The starting design is a 123-residue nanobody set against a DUF4288 domain-containing protein from Desulfobulbales, with its CDR2 loop on a target helix and its CDR3 loop along a target strand. All structures and binding outcomes here come from computational prediction, not measurement.

Target sequence: MNSYYFRLEVEPQVENPVIAHVSRAVAHAWVLSADIDEARNVAFRFLKSDHWEVTEEKDAYLLTPERIDELKTEELSHYQAAQSEGIHVKFYYWHRSE

Starting design: EVQLVESGGGLVKPGGSLRLSCAASGFTFSSYIMAWFRQAPGKEREFVSAIHRGGFPLYARSVKGRFTISRDNAKNSLYLQMNSLRAEDTAVYYCAAVLAPVSIRYREDYDYWGQGTLVTVSS

Folding the sequences together gives this model.
């Protein structure tokens, strides 16, 4: 099993109740998976289940042992959460002007 | 007014099972991500499990394979089936709801909390 990181631009689907207040978000996903294609599918299913549409994949890479060794405390906690739970997603929201 | 009311806690022997329920009112249940947290004596409240609006479940490693989260939007209810219980599962279990979390495992992101139900696993 490998750890993968994705940075995804997402927009709320009409069924997502945040659509009234959020125009878009960035989802950072840490995913434990056998390969990057399966990891991407897991991240996309996670987001779709929460009524988000992925509009752009900004970044995607394997967390190699070297990258893991360089993680600072906060980044390490995200990696560790995914190791514990299989996937960890952190959102940054852009709110609508009003 | 929002209410989350847990039930189903009790005393059970190691290896036993319990089913927790959380009855929700005062908000649109289907719009919320729902979760269970627990707090053992002298410890911080910790993430147990969450379930997306669309039904994708997540579990803490310590409970994965033993606990099953589910929701019934028609009944405004959240459930936690707890099997193969261990002494370390002893805690007060809390139902929680969040609309737009930074992360579903962060207890500080949750909008509403129940009063808790006590689960004691002892011989």
């Amino acid at each position: 099993m490998n750890s993968y990181y994705f940075r995804l631009e997402v927009e709320p689907q009409v069924e997502n109740p945040v659509i009234a207040h959020v125009s878009r978000a960035v989802a950072h996903a840490w995913v434990l998976s056998a390969d990057i294609d399966e990891a991407r599918n897991v991240a996309f299913r996670f987001l779709k289940s929460d009524h988000w549409e992925v509009t752009e994949e900004k970044d995607a890479y394997l967390l190699t042992p070297e990258r893991i060794d360089e993680l600072k405390t906060e980044e390490l906690s995200h990696y560790q959460a995914a190791q514990s739970e299989g996937i960890h997603v952190k959102f940054y929201y852009w709110h609508r002007s009003e | 007014e929002v209410q989350l009311v847990e039930s189903g806690g009790g005393l059970v022997k190691p290896g036993g099972s319990l089913r927790l329920s959380c009855a929700a009112s005062g908000f649109t249940f289907s719009s919320y991500i729902m979760a269970w947290f627990r707090q053992a004596p002298g410890k911080e409240r910790e993430f147990v499990s969450a379930i997306h609006r669309g039904g994708f479940p997540l579990y803490a490693r310590s409970v994965k394979g033993r606990f099953t989260i589910s929701r019934d939007n028609a009944k405004n209810s959240l459930y936690l089936q707890m099997n193969s219980l261990r002494a370390e599962d002893t805690a007060v279990y809390y139902c929680a709801a969040v609309l737009a979390p930074v992360s579903i495992r962060y207890r500080e992101d949750y909008d509403y909390w129940g009063q808790g139900t006590l689960v004691t696993v002892s011989s």

Residues are numbered sequentially along each chain, not by an antibody scheme, and belong to the binder unless identified as the target's. In CDR2, His52, Arg53, Gly54 and Phe56 gather around target Arg45, Phe46, Ser49 and Asp50. In CDR3, the backbones of Pro101 and Val102 hydrogen-bond to target Tyr93 and Phe91, while Arg105 and Tyr106 meet target His88. Ser31 and Leu99 rest on target Pro17, and framework residues Phe47 and Arg61 reach the target's Gln83 to Glu85 stretch.

Round 1 tries Y59N/S103W. Tyr59 only grazes target Ser84 and Glu85, and Ser103 sits just as lightly against target His88 and Val89. Predicted binding is far weaker, with no reliable placement of the nanobody. A light contact need not mean spare room, so tryptophan may be too large here, although losing the Tyr59 ring could also matter.

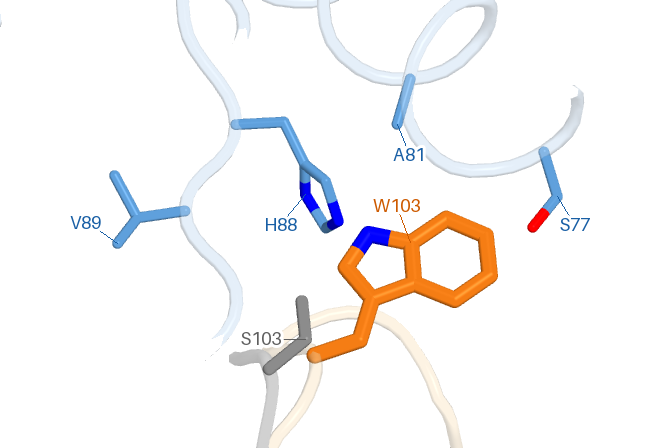
S103W beside target Ala81, His88 and Val89, with the old side chain in gray, the new one in orange and target residues in blue. The close-ups each come from a single predicted structure, whose polar contacts are dashed; the text counts only contacts that most of the models share.

Round 2 makes the single change H52D. His52 lies against target Phe46, Ser49 and Asp50 and hydrogen-bonds to the backbone of that phenylalanine. The modelled interaction gets much weaker, and the binding arrangement becomes uncertain. Aspartate would put a negative charge next to target Asp50, making repulsion a likely cause.

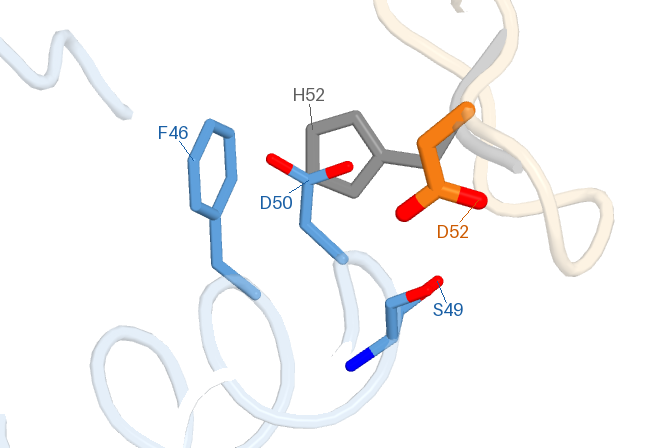
H52D laid onto the earlier design's pose, with target Phe46, Ser49 and Asp50.

In round 3, R53S/R105T replaces two arginines. Arg53 touches target Pro17 and forms a salt bridge with target Asp50; Arg105 lies along target Ala81 and His88 and forms another with target Glu85. Predicted affinity is far lower, and no dependable complex emerges. Short, neutral side chains can make neither salt bridge, a plausible explanation that leaves each arginine's share unknown.

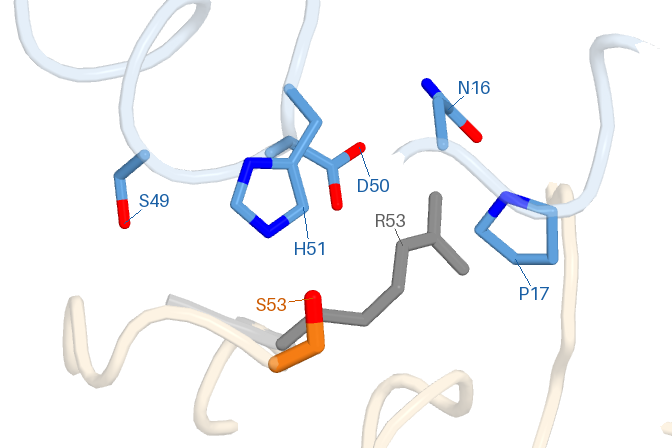
R53S superimposed on the earlier design's pose, near target Pro17, Asp50 and His51.

Round 4 tests G54N/S103F. Gly54 shares a backbone-to-backbone hydrogen bond with target Ser49, and Ser103 brushes target His88 and Val89. This variant is predicted to bind far worse and cannot be placed with confidence. Glycine may allow a turn that asparagine strains, or the aromatic ring at 103 may crowd the target.

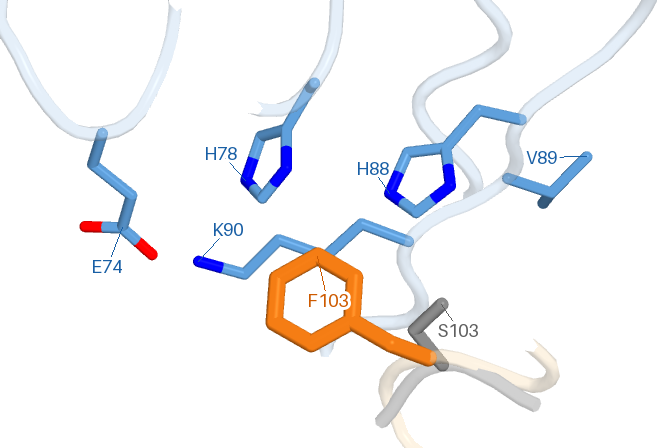
S103F among target His78, His88, Val89 and Lys90.

Round 5 applies H52T, still to the starting design, removing the histidine that contacts target Phe46, Ser49 and Asp50. Predicted binding is much stronger, and this becomes the working design. Thr52 still touches target Phe46 and Asp50 but now hydrogen-bonds to target Ser49. Phe56 gives up its contacts with that serine, while target Asp50 gains packing from Ile33 and a hydrogen bond from the Arg53 backbone. A compact, neutral side chain probably lets the loop settle against the helix, without the charge that aspartate brings.

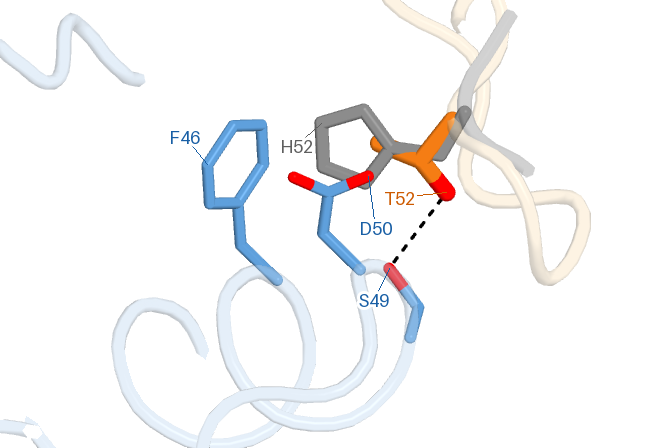
H52T with target Phe46, Ser49 and Asp50.

Round 6 brings R53Y/Y59R. Arg53 now contacts target Pro17 and His51 and holds target Asp50 by both salt bridge and backbone hydrogen bond, whereas Tyr59 skims target Ser84 and Glu85. Predicted affinity is much lower than the working design's, with no trustworthy geometry to inspect. Losing the salt bridge is a likely cause, though both variants that replace Tyr59 fare badly too.

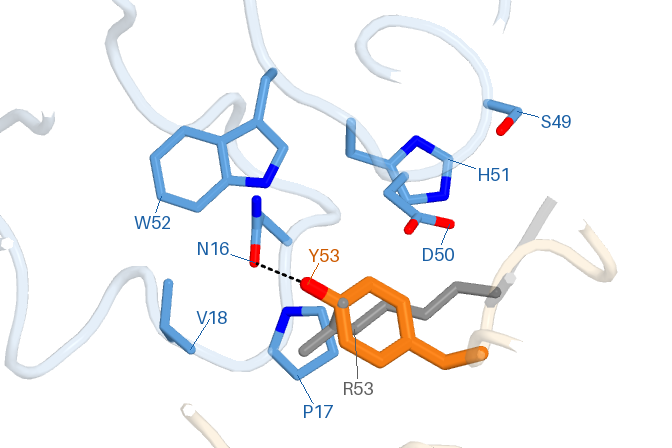
R53Y near target Pro17, Asp50, His51 and Trp52.

Round 7, F56W, enlarges a ring that rests on target Arg45 and Phe46. The variant is predicted to bind more weakly. Trp56 keeps both contacts and adds target Val42 and Ser49, but the Arg53 backbone loses its hydrogen bond to target Asp50. The larger ring may nudge the loop out of position, so that touching more of the target brings no net gain.

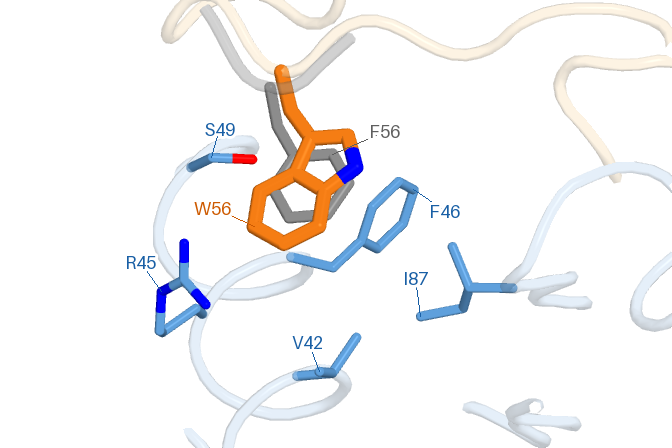
F56W with target Val42, Arg45, Phe46 and Ser49.

Round 8 turns to CDR3 with L99I/A100L. Leu99 leans on target Pro17, and Ala100 hardly reaches target Val18 and Tyr93. The modelled interaction gets stronger, and both changes join H52T in the working design. Ile99 keeps the proline contact, while Leu100 packs against target Val18, Val22 and Tyr93. Covering this hydrophobic patch is the likeliest benefit, although neither change is tested alone.

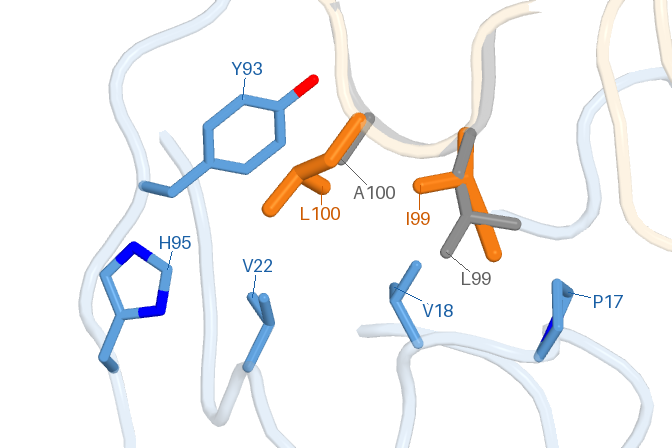
L99I/A100L beside target Pro17, Val18, Val22 and Tyr93.

Round 9 tries L58W/P101S. In the working design, Leu58 touches target Phe46 and the Pro101 backbone hydrogen-bonds to target Tyr93. Predicted binding is far weaker. Both new residues keep those contacts, but Ser103 loses a hydrogen bond it has been making to the backbone of target Val89, and Tyr106 leaves target His88. Removing proline's rigidity may loosen CDR3, or the bulky tryptophan may shift how the nanobody sits.

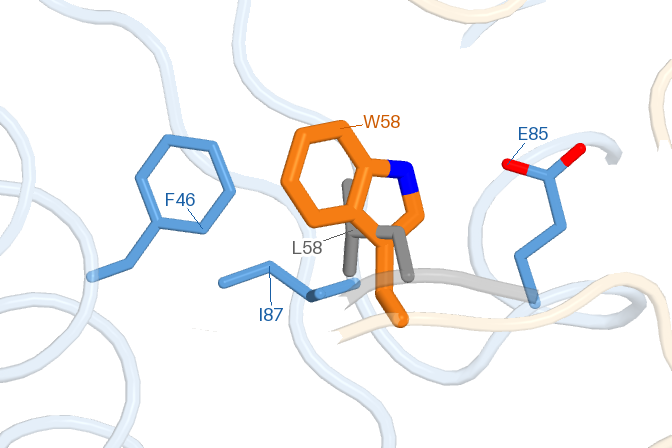
L58W near target Phe46, Glu85 and Ile87.

In round 10, R53N/Y106R replaces the arginine engaging target Pro17, Asp50 and His51, along with the tyrosine on target His88. The result is predicted to bind much more weakly. Asn53 only hydrogen-bonds to target His51, and Arg106 finds no lasting partner. Also gone are Thr52's packing on target Asp50, Ser103's bond to target Val89 and Arg105's salt bridge with target Glu85. The replaced residues may therefore help position their neighbours as well as making contacts of their own.

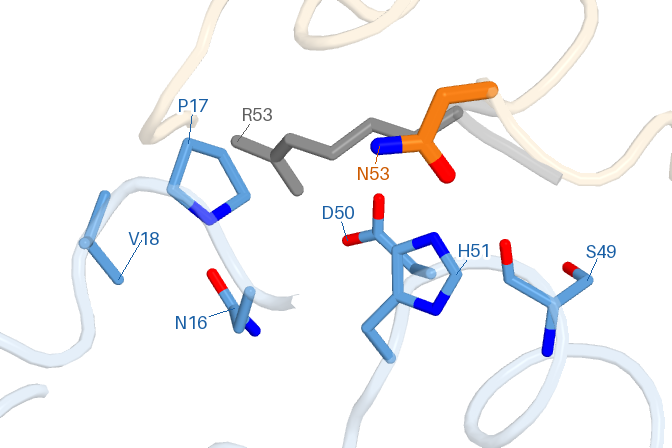
R53N with target Pro17, Asp50 and His51.

Round 11 makes Y106H alone, changing the ring that lies against target His88. Predicted affinity is lower. His106 makes no consistent contact with the target, and Ser103 again loses its bond to target Val89. Tyrosine's larger ring seems to supply reach and packing surface that histidine lacks.

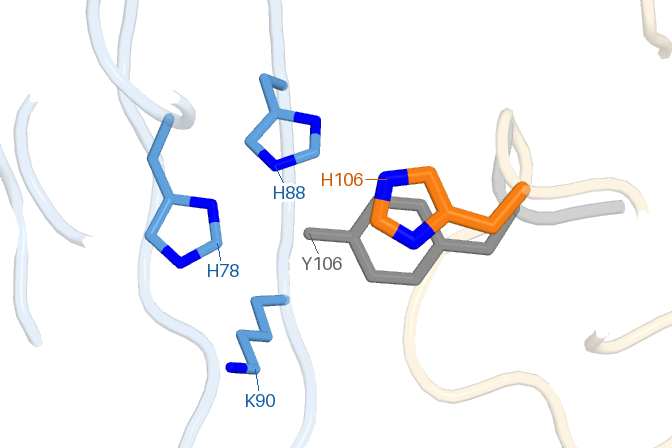
Y106H beside target His78, His88 and Lys90.

Round 12, S103D, replaces the serine that hydrogen-bonds to the backbone of target Val89. The modelled interaction gets weaker. Asp103 bonds to target His88 instead, and Tyr106 no longer packs against that histidine. The larger, charged side chain may compete with the tyrosine, buying one contact at the price of a more useful one.

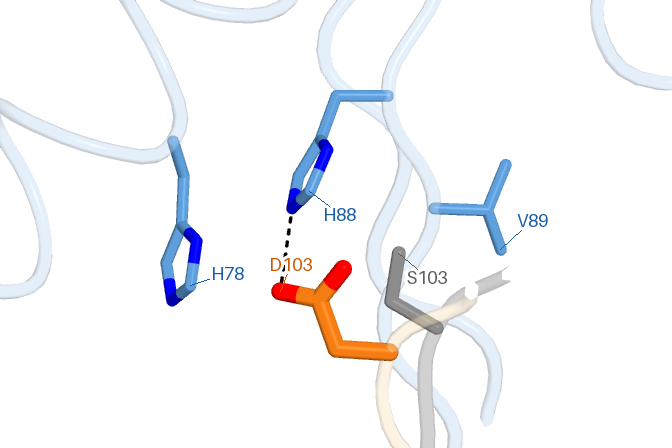
S103D with target His78, His88 and Val89.

Round 13 tests P101K/V102L. Pro101 bonds through its backbone to target Tyr93, while Val102 pairs backbone to backbone with target Phe91 and touches target Lys90. This variant is predicted to bind far worse, and its position on the target is unresolved. Proline restricts the backbone and valine favors an extended strand, so replacing them may undo the shape these hydrogen bonds need.

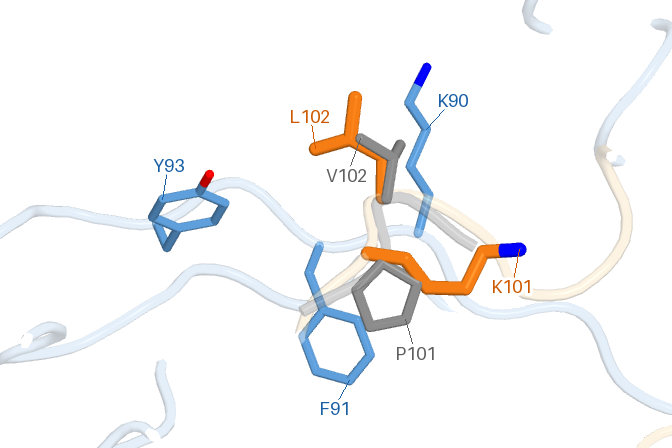
P101K/V102L alongside target Lys90, Phe91 and Tyr93.

Round 14 exchanges two serines with S31D/S103G. Ser31 touches target Pro17, and Ser103 bonds to the backbone of target Val89. Predicted affinity is higher, so both changes enter the working design. Asp31 stays on the proline, Gly103 only brushes the valine, and Val102 loses its packing on target Lys90, but Tyr106 gains a hydrogen bond to target His88. The serine's bond thus appears dispensable. Glycine may give the loop room to settle, consistent with the poor showing of larger residues at 103, although Asp31 could also contribute.

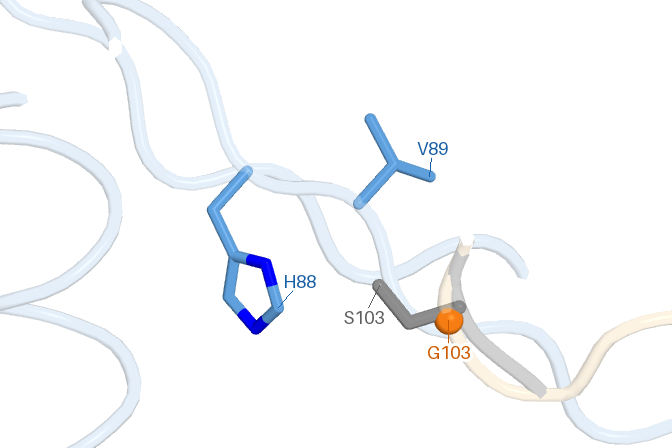
S103G next to target His88 and Val89.

Round 15 applies P101L/R105Y. Pro101 has its backbone bond to target Tyr93, and Arg105 contacts target Ala81, Glu85 and His88, pairing with the glutamate's charge. Predicted binding is much weaker. Leu101 keeps the backbone bond, and Tyr105 keeps the packing while also touching target Ile87 and bonding to its backbone. The salt bridge is gone, however. Tyr106 gains target His78 but loses its bond to target His88, and packing disappears between Arg53 and target Asp50 and between Leu100 and target Val22. The missing charge, a looser loop or both may be responsible.

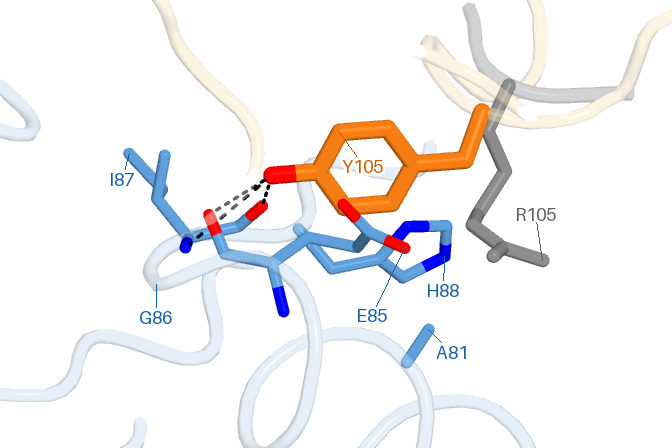
R105Y among target Ala81, Glu85, Ile87 and His88.

Round 16 tries R53G/L100K. Arg53 engages target Pro17, Asp50 and His51, and Leu100 covers target Val18, Val22 and Tyr93. The modelled interaction gets far weaker, leaving no convincing complex. Glycine removes a salt bridge and lysine brings a charge to a hydrophobic patch, and either could plausibly account for the result.

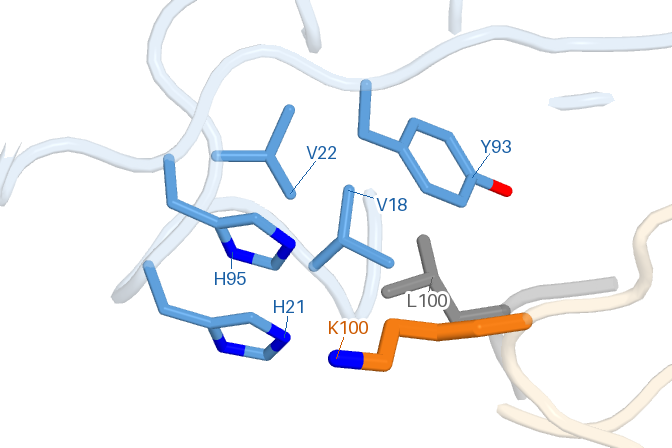
L100K near target Val18, Val22 and Tyr93.

Round 17 makes F56N/L58F. Both original residues lie against target Phe46, and Phe56 also meets target Arg45. Predicted affinity is far lower, and the nanobody has no well-defined placement. Asparagine probably leaves the target's ring poorly covered, while phenylalanine at 58 may be too bulky, as tryptophan may be in round 9.

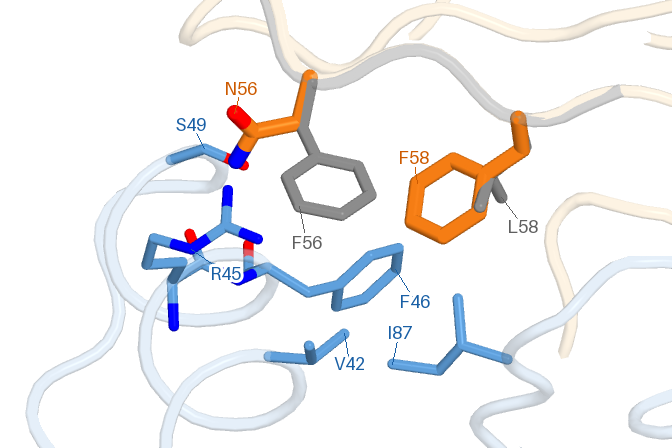
F56N/L58F laid onto the earlier design's pose, with target Val42, Arg45, Phe46 and Ile87.

The best design overall is the working design from round 14, which carries S31D/H52T/L99I/A100L/S103G. It is predicted to bind much more tightly than the start, with a confidently modelled interface.

Its sequence: EVQLVESGGGLVKPGGSLRLSCAASGFTFSDYIMAWFRQAPGKEREFVSAITRGGFPLYARSVKGRFTISRDNAKNSLYLQMNSLRAEDTAVYYCAAVILPVGIRYREDYDYWGQGTLVTVSS

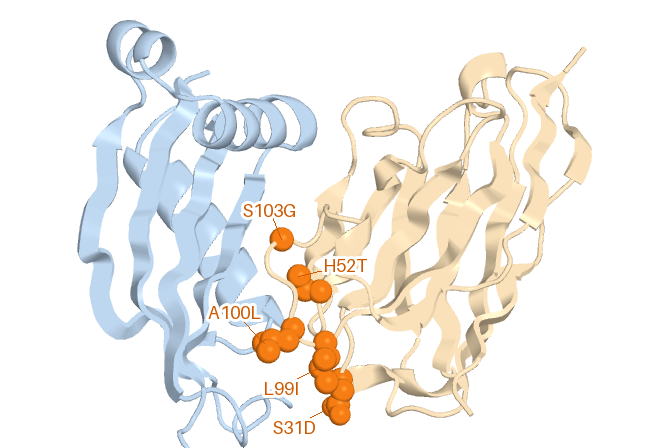
The whole final complex, with the target in pale blue, the binder in pale orange and side chains that differ from the start as orange spheres.

At the target's helix, the predictions favor a small, neutral hydrogen-bonding residue at binder position 52, where threonine gives the only gain traced to a single change. Beside it they favor Arg53 for target Asp50, Gly54 for the backbone bond to target Ser49, and hydrophobic residues no larger than Phe56 and Leu58 over target Phe46.

In CDR3, they favor aliphatic side chains at 99 and 100 to cover target Pro17, Val18, Val22 and Tyr93, then Pro101 and Val102 to present backbone to the target strand, and very little bulk at 103. Arg105 supplies the charge for target Glu85, and Tyr106 ends up hydrogen-bonded to target His78 and His88 while also touching target Lys90. Many of these preferences rest on paired changes and are less certain than those at 52, 56 and 106. The predictions argue against aspartate at 52 or 103, a charge at 100, removing either salt bridge, and larger rings that add contacts while disturbing their neighbours.